Side-chain replacements in an antibody against a NIPSNAP domain protein

The target is a NIPSNAP domain-containing protein from Bacteroidota, or possibly one domain of it: MDLKNGKINNIFHKPETLKQEVKSYKNVKMMIEIRIYKLKKGTSQEYKKVFTQESLPMLRRWSVNVIAYGFSLDDEDTFYLIRGYKDLDDRQQSQDAFYGSDEWRLGPREAIIACIESYNVMIVEADIDLFKKSFSLLT

The starting binder is an antibody Fv, with heavy and light variable domains: VH: QVQLKQSGPGLVAPSQSLSITCTVSGFSLTSYSVSWVRQPPGKGLEWLGVIIHTGSTYYNSALKSRLTISKDNSKSQVFLKMNSLQSEDTARYYCASRGILDPSKHYWGQGTSVTVSA VL: DVLMTQSPLSLPVSLGDQASISCRSSQSLEDFFSPGYLEWYLQKPGQSPKLLIYKVSNRYSGVPNRFSGSGSGTDFTLKISRVEAEDLGVYYCFQTFGRPRTFGGGTKLEIK

Modelled complex:
Amino acid sequence: MDLKNGKINNIFHKPETLKQEVKSYKNVKMMIEIRIYKLKKGTSQEYKKVFTQESLPMLRRWSVNVIAYGFSLDDEDTFYLIRGYKDLDDRQQSQDAFYGSDEWRLGPREAIIACIESYNVMIVEADIDLFKKSFSLLT
Amino acid sequence: QVQLKQSGPGLVAPSQSLSITCTVSGFSLTSYSVSWVRQPPGKGLEWLGVIIHTGSTYYNSALKSRLTISKDNSKSQVFLKMNSLQSEDTARYYCASRGILDPSKHYWGQGTSVTVSA
Amino acid sequence: DVLMTQSPLSLPVSLGDQASISCRSSQSLEDFFSPGYLEWYLQKPGQSPKLLIYKVSNRYSGVPNRFSGSGSGTDFTLKISRVEAEDLGVYYCFQTFGRPRTFGGGTKLEIK
């Protein structure tokens, strides 16, 4: 299920510096998935327990780049999970492998899904290092 | 060259325990899961449980109190133990493997016939 | 437990016929993370079961393209476009969505 081709058009910017300095700013952009779950009322503590004790360690064993996660500051029933990928193909392959695995499907999947009412996903291009720094002071 | 070879007793007395060994070759138990499935004579297939690459186990809930699945990665062996056997446990018992990174890699043992009778 | 219901229980055919086997689950086999959790197996007399189809429609290695799987939600179908003698045996659907994982009751494909 491909929800989006979520590339963001770059805003053209005219550099005012010397010609040779303009060429050095190109970096390889990476893709960031921002996933937000609305949790069923009364399930946030169970979700937190299963996510931190089972899902998160599992994601890391599968080499999924978990950038940030947590609850909304003003709503205990809203949870975010931010992950990094090289591109859309990498995301598809990584998620097919992880969510198709016996480790996930026989492990925390049922408990996690039981807590989730709905979800939204947004996929953007970003510099992962800058994005991680935005969250390191809050977690 | 992938093989799952099963060994264990064919005849078991009521109330006794069953032990079956599944010895695998051609792959590593650190990259495959191994499931156990049984089939009573003339009947369908019943999933019993699984041990995954990390050593975690998951069981058919109706049988959980009587089942233990374990493995020895260095010997390439997976073990099924079932306690308190009764006549309804008479079946052919299979081990079957599946690749963690590639679920299309899927192989079955030859099966072990187990009869529970006095 | 997810109940898997197959029909028909017995399917007599002539060689070369098209065959269609139905599998229905008591609850959806899809979730937010993955499409269908359904497989098809063939067990020939005296043999271990063999995987034919995984993830609803993906043919396992070496399975001829006369086999096709389709369906979604709770309703799934295995089709054989031209039955050959090597296709005879008992077909099982199998769900990997819930715990325990469960098989359908089987469909025997046999000669008329």

The site is mostly helical. It mixes the target's charged Asp102, Glu103, Arg105 and Arg109 with its hydrophobic Trp62, Tyr99, Trp104, Leu106 and Ile113, while strands contribute Tyr37 and Tyr119. Antibody residues are marked heavy or light, and numbering is sequential along each chain. All structures and binding outcomes here are computed, not measured. Each round modifies the best design so far, the template, and is compared with it.

Hypothetically, would heavy I52F with light Y37F and R99D make binding worse or better? Far worse, the prediction says. In the template, heavy Ile52 rests on target Glu103, light Tyr37 lies against target Arg105, and light Arg99 hydrogen-bonds to the backbone of target Leu106. The variant cannot be placed reliably on the target, so its contacts are unknown and no single replacement takes the blame.

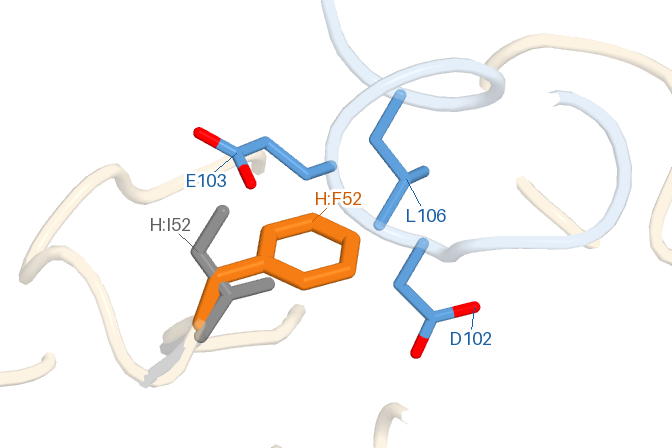
Heavy I52F is overlaid on the earlier pose, with the old side chain gray, the new one orange, and target Asp102, Glu103 and Leu106 blue. The close-ups each come from a single predicted structure, whose polar contacts are dashed; only those that persist from model to model count as bonds in the text.

What is the binding outcome of heavy H53Y? Predicted binding is greatly improved, and this becomes the template. Like histidine, the tyrosine in CDR-H2 touches and hydrogen-bonds to target Glu103. Elsewhere, light Gly36 gains a backbone hydrogen bond to target Arg105, and light Tyr37 reaches target Arg109. The longer side chain may seat the antibody better, though its own contacts do not explain so large a gain.

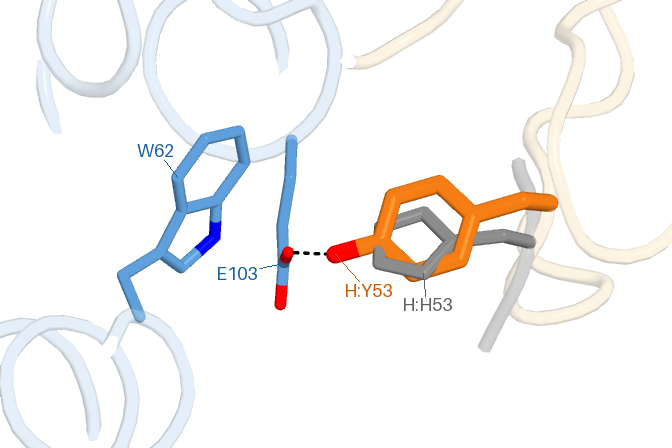
Heavy H53Y is shown with target Trp62 and Glu103.

Would light D31E, F33Y and F97Y disrupt binding? Yes, modelled binding is weaker. Light Glu31 keeps the salt bridge to target Arg109, while light Tyr97 keeps a backbone hydrogen bond to that arginine but stops packing against it. Light residue 33 leaves the hydrophobic cluster around target Trp104 for target Tyr119 and Val121. That move could be costly, but the three effects cannot be separated.

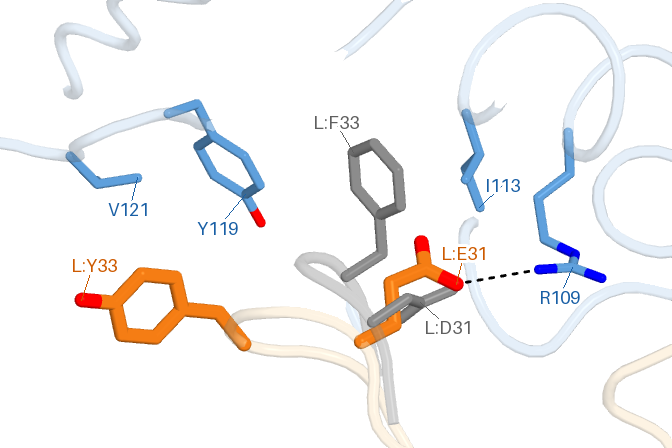
Light F33Y and D31E appear with target Arg109, Ile113, Tyr119 and Val121, with the old binder overlaid on the new pose.

Should heavy S33P with light R99K and R101G go forward into affinity maturation? No; they are predicted to undermine binding severely. Target Asp102 loses both its hydrogen bond from heavy Ser33 and its salt bridge from light Arg101, bonds that proline and glycine cannot supply. Light Lys99 also lacks the arginine's salt bridge to target Glu110, and the antibody shifts position.

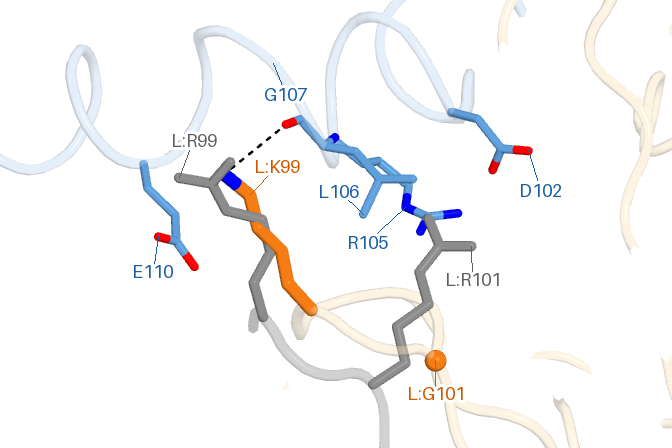
Light R99K and R101G are shown with target Asp102, Arg105, Leu106 and Glu110.

Does light Y37Q compromise binding? Yes, predicted binding suffers. This CDR-L1 tyrosine lies against target Arg105 and Arg109, whereas glutamine reaches only Arg105. Two hydrogen bonds from other light residues to that arginine also disappear. An aromatic ring probably offers the flat ends of arginines a better surface than an amide does.

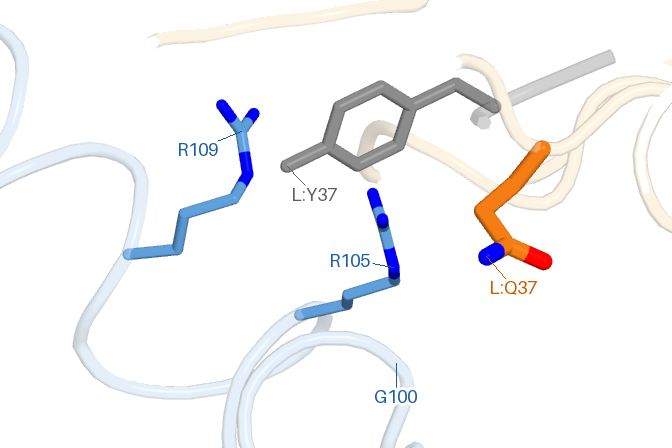
Light Y37Q is shown with target Gly100, Arg105 and Arg109.

Would heavy Y53R make the antibody worse at binding or better? Worse, by the computation. Arginine trades the tyrosine's hydrogen bond and packing for a salt bridge with target Glu103, but also brings its positive charge close to target Arg61. Repulsion and lost packing may outweigh the new ion pair.

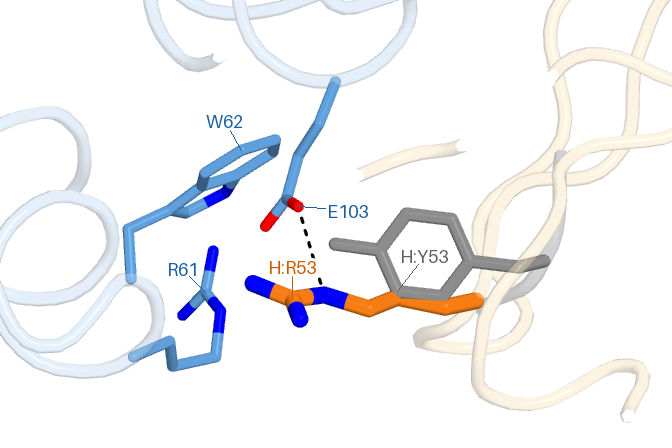
Heavy Y53R is shown with target Arg61, Trp62 and Glu103.

How does binding fare with light F33Y, S34A and Y37I? It is predicted to be impaired. Light Tyr33 stays in the hydrophobic cluster this time, hydrogen-bonding to target Tyr37 but losing target Ile112. Light Ala34 lacks the hydroxyl that bonded to target Arg105, and light Ile37 no longer reaches target Arg109. Any of these could contribute.

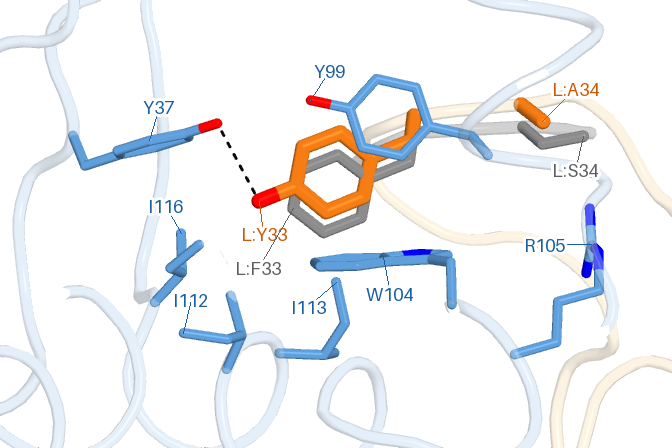
Light F33Y and S34A appear with target Tyr37, Tyr99, Trp104, Arg105, Ile112 and Ile113.

Would light R101Y disrupt binding? Yes, computed binding weakens. This CDR-L3 position still touches target Leu106, but its salt bridge to target Asp102 gives way to hydrogen bonds with Asp102 and Arg105. Neutral hydrogen bonds seem a poor substitute for a positive charge facing this aspartate.

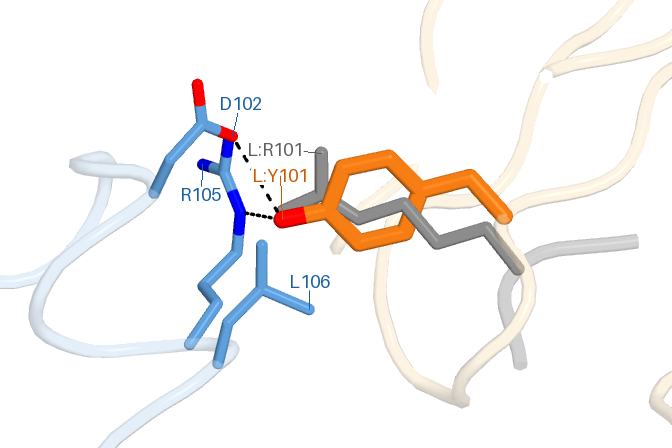
Light R101Y is shown with target Asp102, Arg105 and Leu106.

Should light D31S, K55Y and R101L be carried forward? No; they are expected to undermine binding badly. Each removes a salt bridge, to target Arg109, Asp96 and Asp102 respectively. Light Tyr55 finds hydrogen bonds to the backbone of target Asp96 and Gly100, but light Ser31 and Leu101 only graze the target. The combined loss of charge pairing is a likely cause.

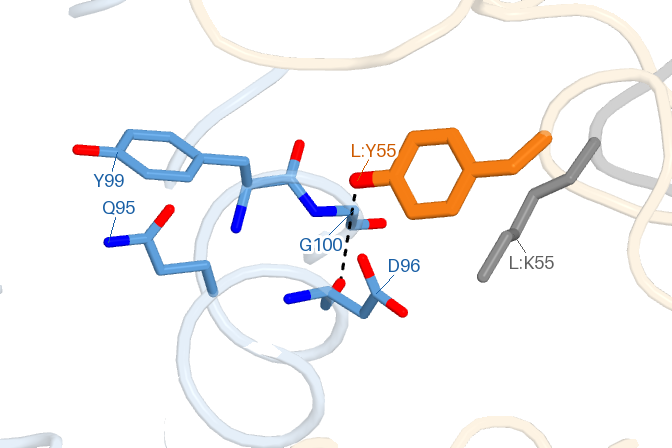
Light K55Y is shown with target Gln95, Asp96, Tyr99 and Gly100.

Does heavy I52W compromise binding? Yes, the predicted damage is large. Isoleucine sits against target Glu103, while the tryptophan variant has no dependable bound arrangement to inspect. The first round, which included phenylalanine here, ends the same way, suggesting too little room for an aromatic ring.

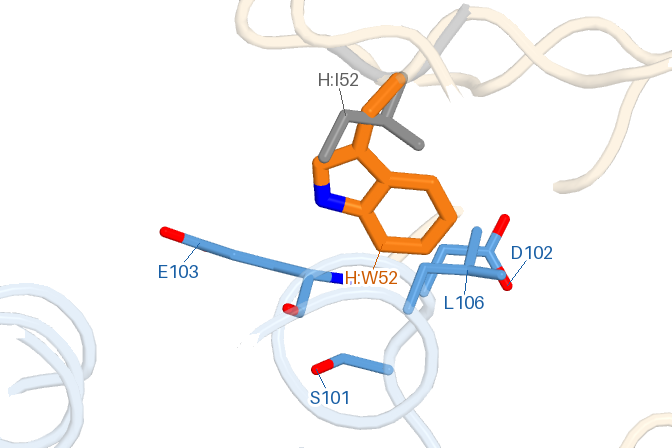
Heavy I52W is overlaid on the earlier pose beside target Ser101, Asp102, Glu103 and Leu106.

Hypothetically, would light S34Y make binding worse or better? Much worse, in the model. Tyrosine keeps serine's hydrogen bond to target Arg105 and adds packing against target Tyr99, Gly100 and Arg105. However, light Arg101 now sits near the like-charged target Arg105, and light Arg99 loses its salt bridge to target Glu110. The bulk may gain local contacts at the expense of the wider fit.

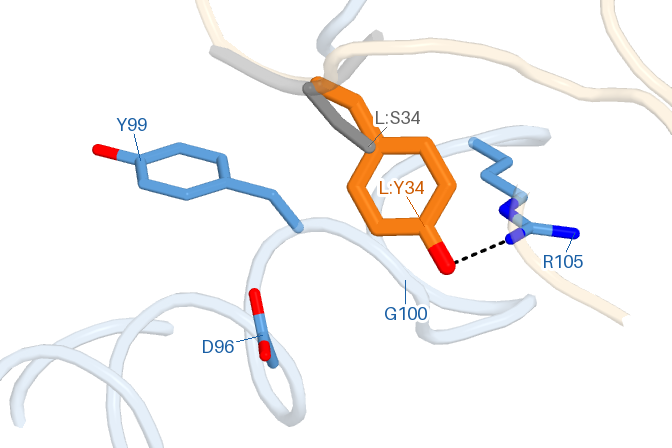
Light S34Y is shown with target Asp96, Tyr99, Gly100 and Arg105.

What does heavy Y58M do to binding? Predicted binding is sharply impaired. Both side chains lean on target Leu106 from CDR-H2, and contacts elsewhere are both gained and lost. A rigid ring may support the leucine better than flexible methionine does, but the contacts leave the size of the drop unexplained.

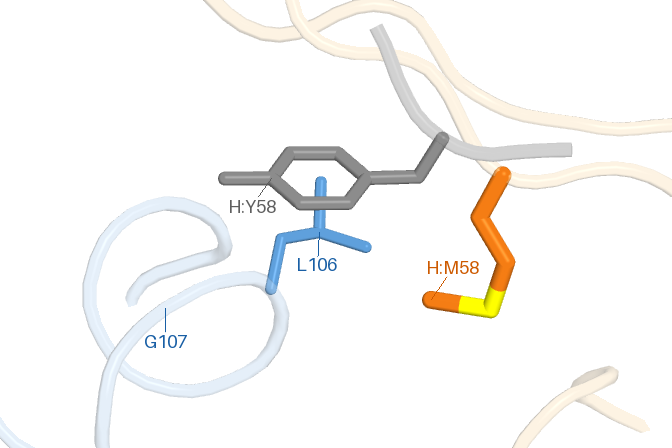
Heavy Y58M is shown with target Leu106 and Gly107.

Would light F33L disrupt binding? No, it enhances predicted binding and joins the template. Leucine keeps target Tyr99, Trp104 and Ile113 while letting go of target Tyr37 and Ile112. Among other shifts, heavy Arg98 gains a salt bridge to target Asp102 and heavy Val50 meets target Leu106, while light Lys55 loses its bridge to target Asp96. A smaller, still nonpolar side chain may let the interface settle more comfortably.

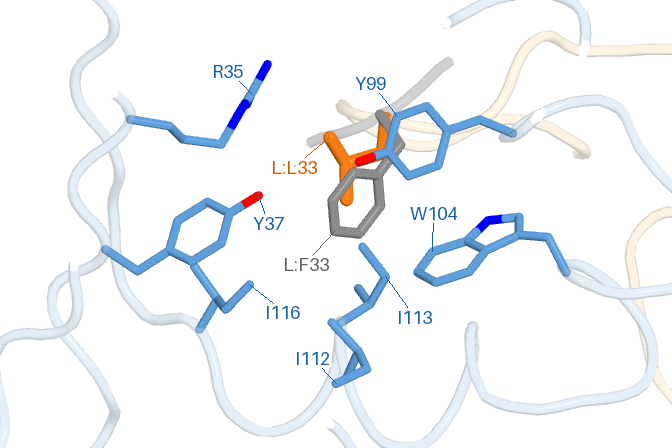
Light F33L appears with target Tyr37, Tyr99, Trp104, Ile112 and Ile113.

Should light R101Y go into this updated template? No; it again seems to undermine modelled binding. Tyrosine hydrogen-bonds to target Asp102 and touches both it and target Leu106, but the salt bridge is gone. The same result on two templates strengthens the case for a charge here.

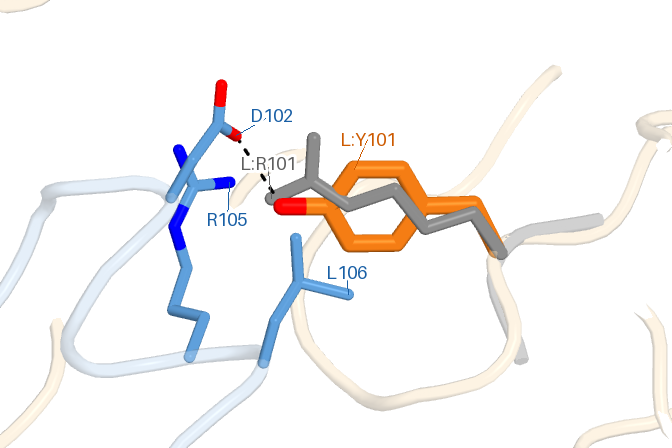
Light R101Y appears beside target Asp102, Arg105 and Leu106.

Does heavy S33N with light F32L and S34T compromise binding? It doesn't; the trio strengthens predicted binding and is kept. Heavy Asn33 preserves the hydrogen bond to target Asp102. Light Leu32 holds target Ile116 and Tyr119 but releases target Tyr37 and Ile113. Light Thr34 retains the hydrogen bond to target Trp104 that serine makes in this template, and adds packing against target Arg105 and Arg109, plausibly through its extra methyl group. The credit belongs to the set.

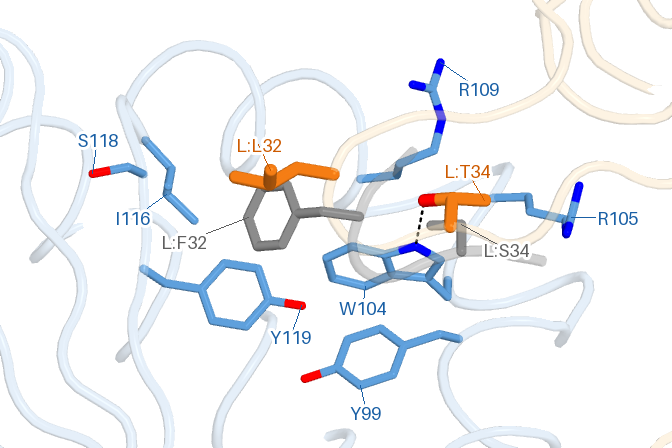
Light F32L and S34T appear with target Trp104, Arg105, Arg109, Ile116 and Tyr119.

The best design overall carries heavy S33N and H53Y with light F32L, F33L and S34T. Its interface is confidently modelled, and it is predicted to bind far better than the start: VH: QVQLKQSGPGLVAPSQSLSITCTVSGFSLTSYNVSWVRQPPGKGLEWLGVIIYTGSTYYNSALKSRLTISKDNSKSQVFLKMNSLQSEDTARYYCASRGILDPSKHYWGQGTSVTVSA VL: DVLMTQSPLSLPVSLGDQASISCRSSQSLEDLLTPGYLEWYLQKPGQSPKLLIYKVSNRYSGVPNRFSGSGSGTDFTLKISRVEAEDLGVYYCFQTFGRPRTFGGGTKLEIK

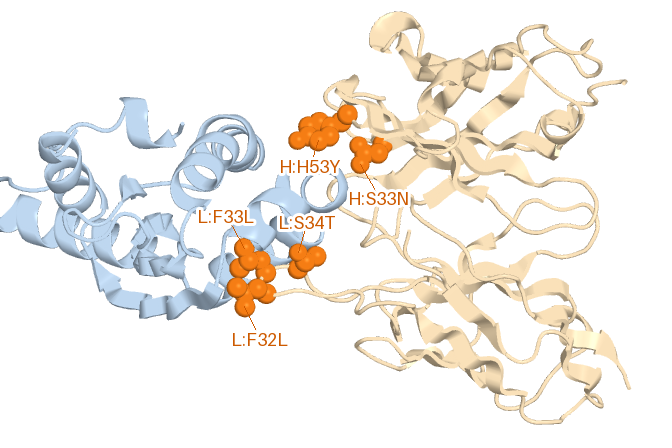
The whole final complex shows the target in pale blue and the antibody in pale orange, with side chains that differ from the start as orange spheres.

Against this target, the predictions favor matched charges: light Arg101 opposite target Asp102, supported by a hydrogen-bonding side chain at heavy 33, and light Asp31 opposite target Arg109. They favor tyrosines at heavy 53, heavy 58 and light 37, lying against target Glu103, Leu106 and Arg105 respectively. For the hydrophobic patch around target Trp104, Ile113 and Tyr119, they prefer leucine at light 33. Leucine at light 32 and threonine at light 34 also suit, though they are tested only in combination.

The predictions argue against aromatic bulk at heavy 52 or light 34, arginine at heavy 53 beside target Arg61, and a neutral replacement for light Arg101. They also favor judging a replacement by the whole interface, since a side chain can add contacts of its own while the design as a whole gets worse.